The starting design was a 117-residue nanobody (VHH) modelled against an HtaA domain-containing protein from Arthrobacter. All structures and binding effects described here were computed, not measured.

Target sequence: MTATETLTRRNTGLVWGLKDSFLAYVAGCPDGTVELSPGTGQLPDGSFYFSPDPGAPPAALQFRGGVRLRAHGGMLDVCLADPRVDEVSGQPVLTAETWKDGVWQRISFADLSWLPAVAGTDDDGGDGTVRTLLAETRLHPEATALFDDTYPAGEVLSPLLVRTPLEDSNS

Starting nanobody: EVQLVESGGGLVQPGGSLTLSCAASGFTVEGTDMAWYRQAPGKKRELVAFIYSGGSTVYMDSVKGRFTISRDNAKNSVYLQMNSLRAEDTAVYYCAALGDDITDISWGQGTLVTVSS

Computed backbone of the complex, before any changes:
């Protein structure tokens, strides 16, 4: 069955566009660039896709890939790699590796607020193989310096979508 | 062939209501994650409301309490009921289906909603 299901599907992963006005600004700069690492894609709306980390449990919210946005001869240089959703004091936080001041470090990039599903006709008529989660995101204080403090902590960022396997993580 | 055809857009005054429809063909909306997006002039396309394959719904905070996404599996259609409309809701509204590849979204052609006095 592998051959008949050989669609190179990105059925699971993380989709996030950081901040739409920021992406538009970089795209409009004469020297603006967006560089994607392996495991990363870009959707037509400018959002980025990060593939699941194969070394993590299937239901884990750990992803791989990276995006680097640059402009103004490197004065603007925002890097996000291998995003992961961590729990900090019971709150979900998107963390990622970034290059800042000559050092790779994992920082808290955005606070997440999972959007609660409203039960309407939730009778489990779906396919039952994946689960989609949606979050609003807000800029974390640790990441404000990456944008040269252009945006304050708590600034609303792009919505985040995660799709993970349903029940494949049971042992 | 997958097709999504939106309808129901138009001119409406602030505080008014409008119902958008999305007729799907080439697949069944039952069992498919479906969404409404919108694109205002000068902005990128943004999520408005989402209906999971199982029927649960999610809304962005900017529309929560005012908009309702629903589906009718017998008509293979998805709807967006928009109430208490504001000028900032002016946009082209798109129906979307998320397929097996989450980077490969099927889009309709869009329907224009203008909220103006």
């Amino acid at each position: 069955m592998t051959a008949t299901e050989t669609l190179t599907r990105r059925n699971t992963g993380l989709v996030w566009g950081l901040k739409d006005s920021f992406l538009a600004y970089v795209a409009g700069c004469p020297d603006g660039t967006v560089e994607l690492s392996p495991g990363t894609g870009q959707l037509p709306d400018g959002s980025f896709y990060f593939s699941p980390d194969p070394g993590a449990p299937p239901a884990a919210l750990q992803f791989r890939g990276g995006v680097r946005l640059r402009a103004h001869g490197g004065m603007l240089d925002v890097c996000l790699a291998d995003p992961r959703v961590d729990e900090v004091s019971g709150q979900p936080v998107l963390t990622a590796e970034t290059w800042k001041d000559g050092v790779w470090q994992r920082i808290s990039f955005a606070d997440l607020s999972w959007l609660p599903a409203v039960a309407g006709t939730d009778d489990d008529g779906g396919d039952g193989t994946v689960r989609t989660l949606l979050a609003e995101t807000r800029l974390h204080p640790e990441a404000t310096a990456l944008f040269d403090d252009t945006y304050p902590a708590g600034e609303v960022l792009s919505p985040l979508l995660v799709r993970t396997p349903l029940e494949d993580s049971n042992s | 062939e997958v097709q999504l055809v939106e309808s129901g857009g138009g001119l409406v005054q602030p505080g008014g209501s409008l119902t958008l429809s999305c007729a799907a063909s080439g697949f069944t909306v039952e069992g498919t994650d479906m969404a409404w997006y919108r694109q205002a002039p000068g902005k990128k396309r943004e999520l408005v409301a989402f209906i999971y394959s199982g029927g649960s719904t999610v809304y962005m905070d900017s529309v929560k309490g005012r908009f309702t996404i629903s589906r009718d599996n017998a008509k293979n259609s998805v709807y967006l009921q928009m109430n208490s409309l504001r000028a900032e809701d002016t946009a082209v509204y798109y129906c979307a289906a998320l397929g097996d590849d989450i980077t490969d979204i099927s889009w309709g052609q869009g329907t224009l909603v203008t909220v103006s006095s």

Numbering runs sequentially along each chain, without an antibody scheme. The nanobody's CDR2 lay across target strands, with Phe50 and Tyr52 against the target's Thr132. In CDR3, Ile102 nestled among target residues including Gly13, Val15 and Tyr49. The binder's Asp33, Asp100 and Asp101 formed salt bridges with the target's Arg163, Arg9 and Arg10, respectively. Each variant was compared with the parent sequence, meaning the best design up to that point.

The first variant changed Gly55 to Leu, Leu98 to Val and Asp101 to Gln, and predicted binding was greatly reduced. No reliable pose emerged. Gly55 and Leu98 had only grazed the target, so neutralizing the partner of its Arg10 is a plausible cause, although the substitutions were not separated.

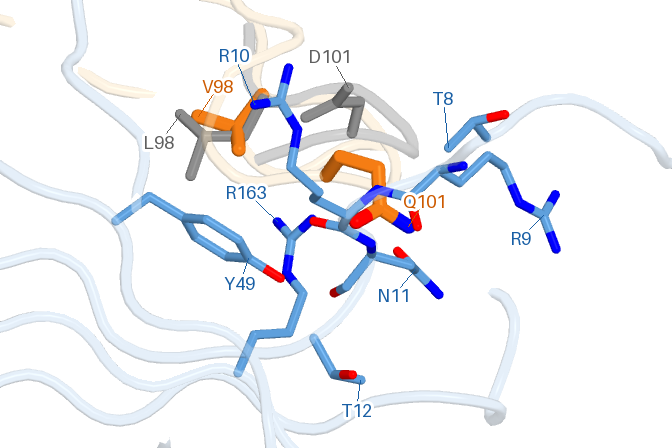
Asp101 to Gln and Leu98 to Val, overlaid on the parent's pose near target Arg10 and Arg163, with old side chains gray, new ones orange and target residues blue. Throughout, dashed lines are the polar contacts of just the one model drawn; the description keeps to bonds found in a majority of the models.

Combining Tyr52 to His, Ser56 to Lys and Asp101 to Asn gave a far poorer predicted binder that could not be placed with confidence. Tyr52 had touched the target's Ala117 and hydrogen-bonded to its Thr132 backbone, while Ser56 was peripheral. A shorter ring and, again, the lost charge at 101 may have contributed.

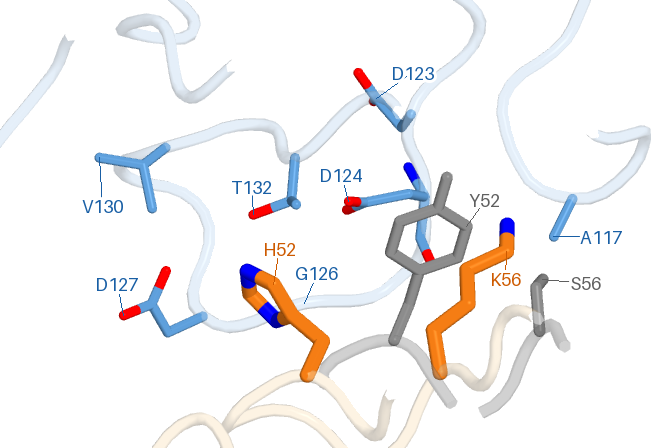
Tyr52 to His and Ser56 to Lys, with target Ala117, Asp123 and Thr132.

With Leu98 to Pro alone, the modelled interface deteriorated and the pose became uncertain. Leucine had merely brushed the target's Leu161 and Arg163, which suggests that proline's constrained backbone disturbed CDR3.

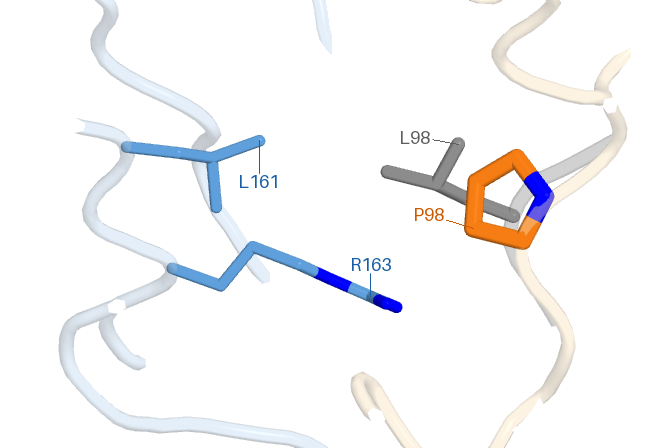
Leu98 to Pro beside target Leu161 and Arg163.

Ile102 to Phe came out behind in the prediction, with no dependable pose. Isoleucine had fitted against the target's Gly13, Val15 and Tyr49 while its backbone bonded to that of Arg10. A larger, rigid ring may have been hard to accommodate in this parent sequence.

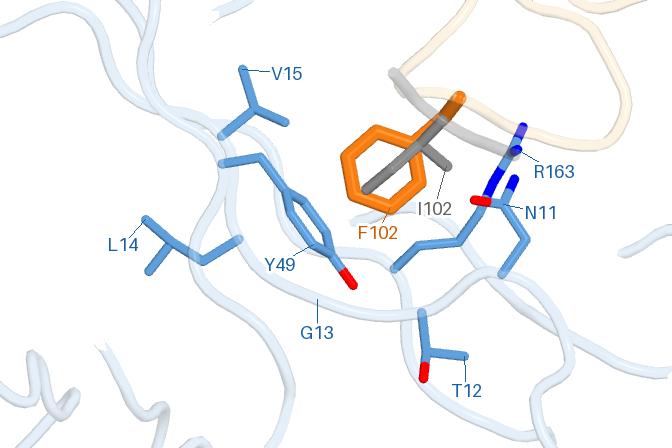
Ile102 to Phe among target Gly13, Val15 and Tyr49.

Changing Phe50 to Arg, Ser53 to Lys and Asp100 to Arg sharply reduced predicted binding and left the complex unresolved. Ser53 had made little contact, but Phe50 had covered the target's Thr132 and Leu134, and Asp100 had paired with its Arg9. Added positive charge probably suited this arginine-bearing surface poorly.

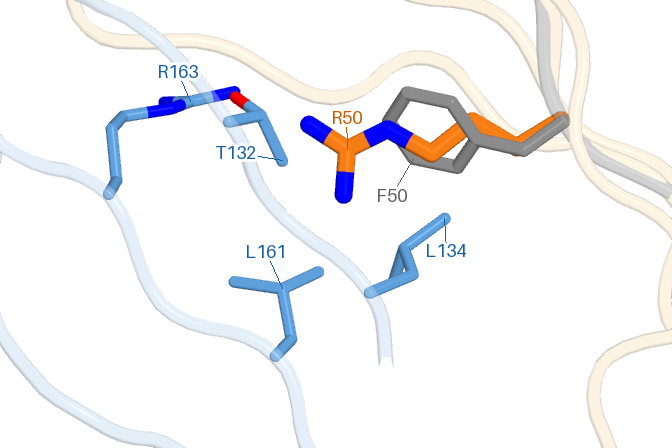
Phe50 to Arg, overlaid on the parent's pose near target Thr132, Leu134 and Arg163.

A variant carrying Val58 to Ala, Ile102 to Phe and Thr103 to Leu came out ahead in the prediction and became the parent sequence. Ala58 still touched the target's Leu115 but no longer reached Ala117 or Leu134, and the binder's Tyr52 also lost Ala117. Phe102 kept the backbone bond and exchanged contact with the target's Asn11 for Thr12 and Leu161. Leu103 gave up threonine's hydrogen bond to target Arg10 but still lay against Arg10, Leu43 and Tyr49, adding Gly41. Since Phe102 alone had been unfavorable, its effect apparently depended on its companions, perhaps through greater nonpolar coverage at 103.

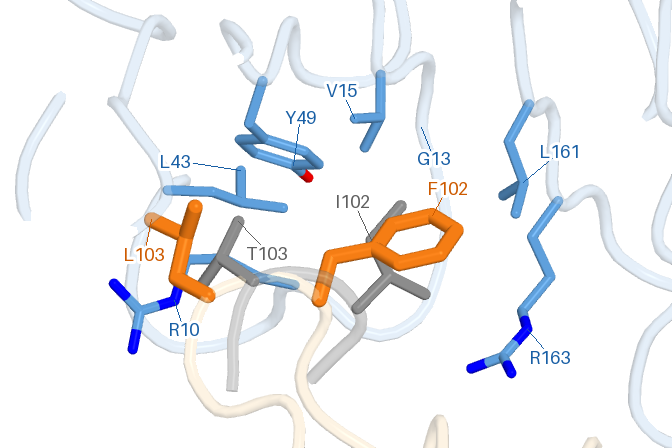
Ile102 to Phe and Thr103 to Leu, with target Arg10, Val15, Leu43 and Tyr49.

Phe102 to Ala made a much poorer predicted binder, lacking a trustworthy pose. A methyl group presumably could not fill the space the ring had occupied between the target's Val15, Tyr49 and Leu161.

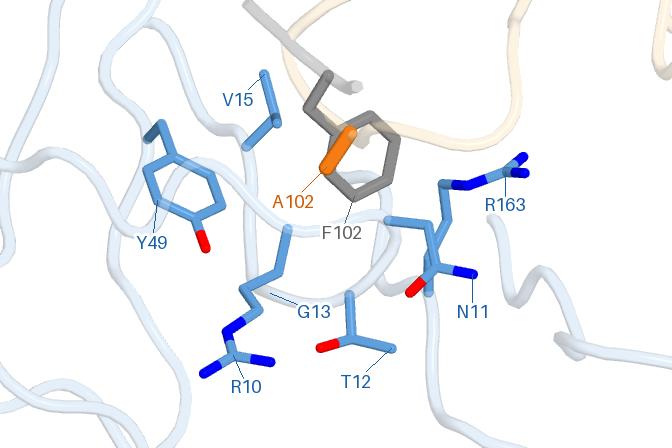
Phe102 to Ala among target Gly13, Val15 and Tyr49.

After Leu98 to Asp, the modelled interface deteriorated severely, and no clear placement remained. In the parent, the backbone of Leu98 hydrogen-bonded to the target's Arg163. A carboxylate so near the main chain may have unsettled that loop geometry.

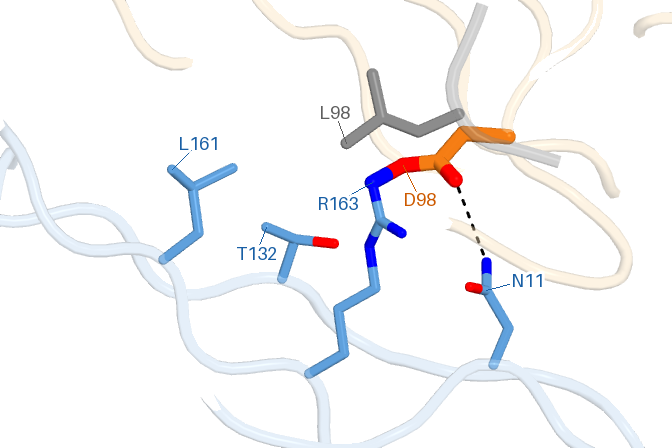
Leu98 to Asp near target Leu161 and Arg163.

Leu103 to Gly fell far behind in the prediction and yielded no convincing complex. Glycine removed the side chain that had covered the target's Leu43 and Tyr49, and probably loosened CDR3 too.

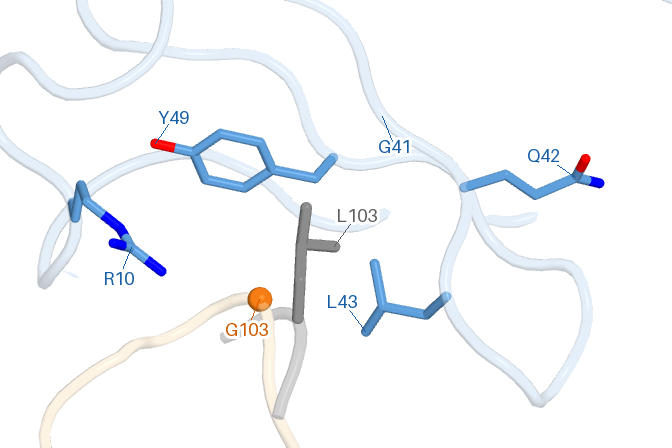
Leu103 to Gly, with target Arg10, Gly41, Leu43 and Tyr49.

Glu30 to Ser, in CDR1, improved predicted binding and was carried forward. Glutamate had made no lasting contact, whereas serine hydrogen-bonded to the target's Asp124. The binder's Thr57 also gained a hydrogen bond to the backbone of target Val118. A small neutral donor likely suited the acidic loop around Asp124 better than another negative charge.

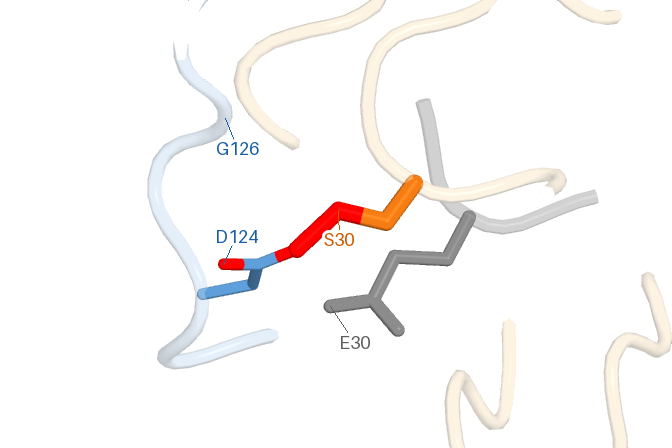
Glu30 to Ser beside target Asp124 and Gly126.

With Gly54 to Phe, predicted binding dropped steeply and the nanobody's position became doubtful. Glycine had skimmed the target's Gly125 and Gly126. There may have been no room for a ring, or the CDR2 turn may have needed glycine's flexibility.

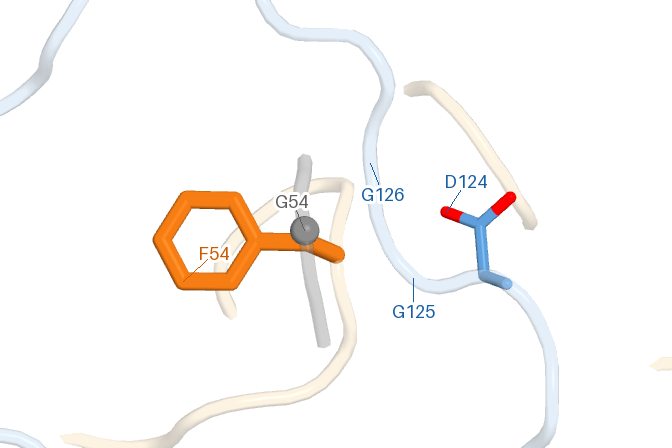
Gly54 to Phe near target Asp124, Gly125 and Gly126.

Tyr52 to Phe, Ala58 to Phe and Leu103 to Trp together produced a far poorer predicted binder with no settled pose. On the target, Tyr52 had rested against Thr132 and Leu134, Ala58 against Leu115, and Leu103 against the patch around Leu43. Crowding at 58 or 103 is plausible, but the missing hydroxyl at 52 cannot be excluded.

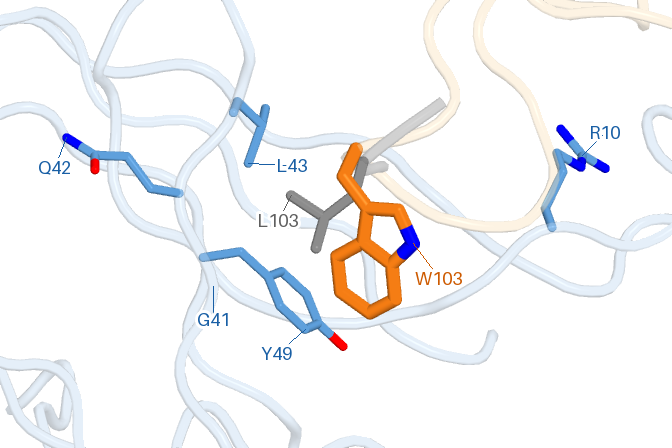
Leu103 to Trp, with target Arg10, Leu43 and Tyr49.

Thr57 to Ile reduced predicted binding. Isoleucine preserved the backbone pairing with the target's Val118 but replaced threonine's additional hydrogen bond with nonpolar contact. Farther away, Asp100 lost its backbone bond to the target's Asn11, and Phe102 lost touch with the same residue. The new packing apparently did not repay these losses.

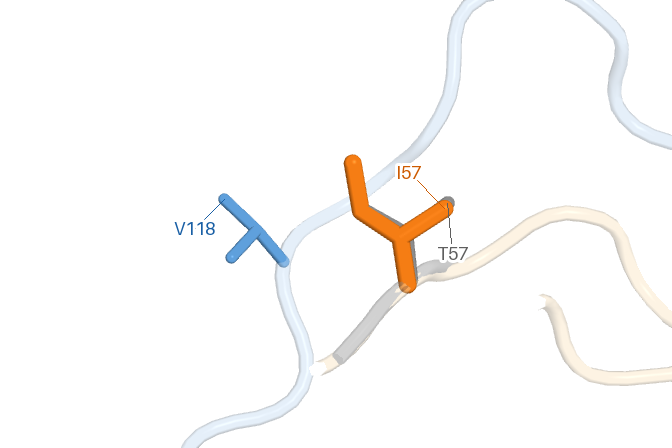
Thr57 to Ile beside target Val118.

Phe102 to Leu gave a better predicted binder, which became the parent sequence. Leucine retained the same target neighbors and the backbone bond to Arg10. The binder's Asp100 gained packing against target Asn11, while Thr57 lost its side-chain bond to target Val118. These contacts do not clearly explain the gain, though a flexible aliphatic side chain may have fitted more comfortably than a ring.

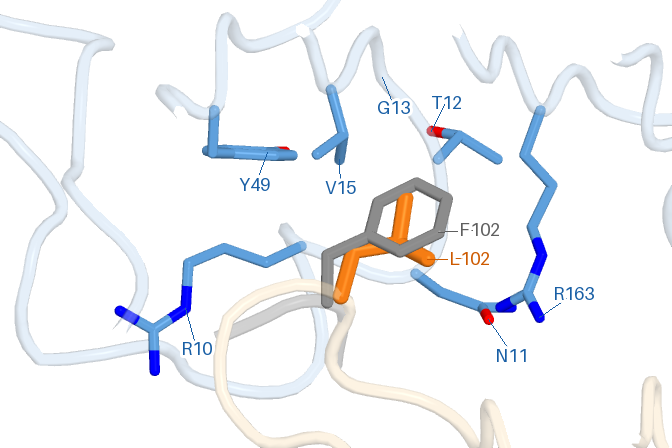
Phe102 to Leu among target Asn11, Val15, Tyr49 and Arg163.

The variant with Phe50 to Tyr, Tyr59 to Ser and Gly99 to Asp came out behind in the prediction. Tyr50 kept its packing and added a hydrogen bond to the target's Arg163, and contacts at 59 and 99 were unchanged. Elsewhere, the binder's Asp61 engaged target Glu136, but Tyr52 lost target Leu134 and Asn73 lost its bond to target Asp123. New hydrogen bonds thus did not guarantee a better modelled interface.

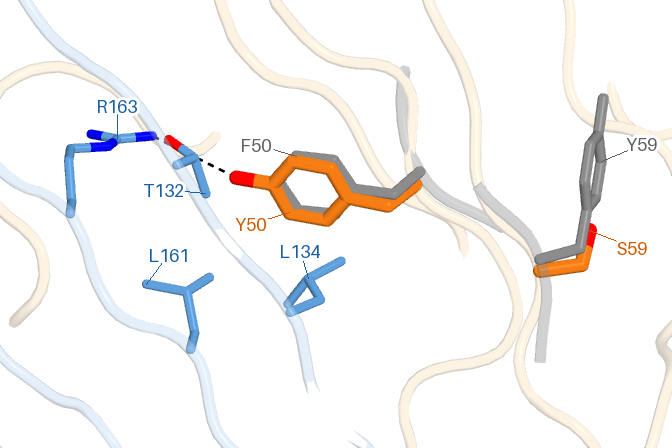
Phe50 to Tyr and Tyr59 to Ser, with target Thr132, Leu134, Leu161 and Arg163.

On changing Ser53 to Tyr, the modelled interface deteriorated. Serine had lacked a steady partner, while tyrosine reached the target's Gly126 and Gly128 and bonded to its Val130 backbone. The binder's Asp61 also gained a bond to target Glu136. However, Phe50 parted from target Leu161 and Asn73 from target Asp123, suggesting that accommodating the ring cost more than it added.

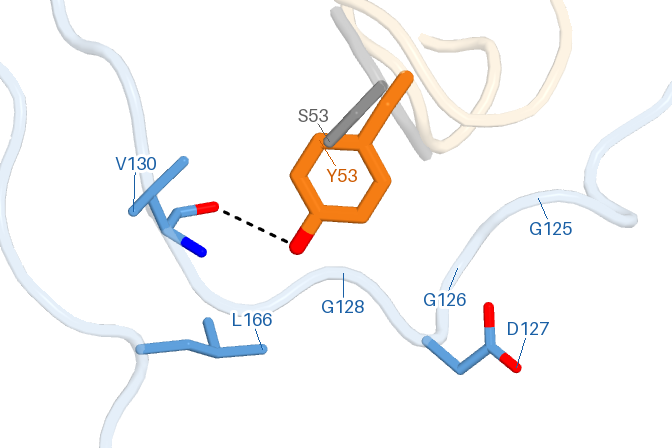
Ser53 to Tyr near target Gly126, Gly128 and Val130.

Leu98 to Glu lowered predicted binding. The backbone bond to the target's Arg163 survived, but no salt bridge appeared. Asn73 lost its bond to target Asp123, and Asp100 its packing against target Asn11. Together with the proline and aspartate variants, this suggests that leucine helped support the shape of CDR3.

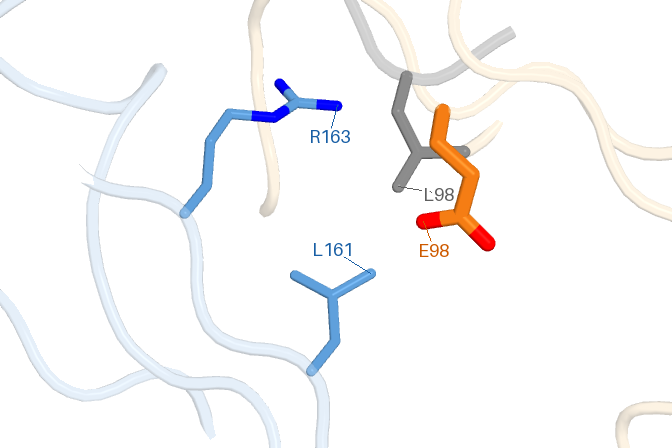
Leu98 to Glu beside target Leu161 and Arg163.

The best design overall carried Glu30 to Ser, Val58 to Ala, Ile102 to Leu and Thr103 to Leu. It came out far ahead of the start in the prediction, with a confidently modelled interface.

Final nanobody: EVQLVESGGGLVQPGGSLTLSCAASGFTVSGTDMAWYRQAPGKKRELVAFIYSGGSTAYMDSVKGRFTISRDNAKNSVYLQMNSLRAEDTAVYYCAALGDDLLDISWGQGTLVTVSS

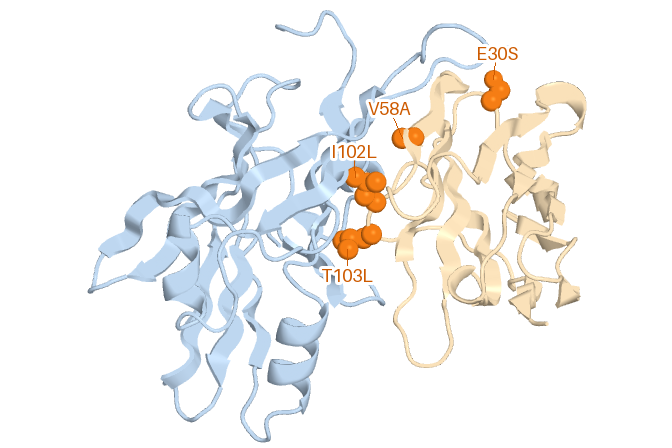
The whole final complex, with the target pale blue, the binder pale orange and side chains that differ from the start as orange spheres.

Against this target, the predictions favored medium-sized hydrophobic side chains in CDR3, with Leu102 against the target's Val15, Tyr49 and Leu161, and Leu103 against its Leu43 and Tyr49. The binder's aromatic Phe50 and Tyr52 covered target Thr132 and Leu134. Acidic Asp33 and Asp101 paired with target Arg163 and Arg10, while framework Arg71 and Asn73 met target Asp123. Backbone hydrogen bonds from Thr57 and CDR3 helped tie these patches together.

Near the target's loop from Leu115 to Gly126, the predictions favored modest side chains on the binder: Ser30, Ser53, Gly54, Thr57 and, with less direct support, Ala58. They argued against trimming 102 to alanine or 103 to glycine, placing rings at 53 or 54, and replacing Leu98 with proline or an acid. On the evidence of combined substitutions only, they also disfavored removing the negative charges at 100 and 101 or adding positive ones opposite the target's arginines.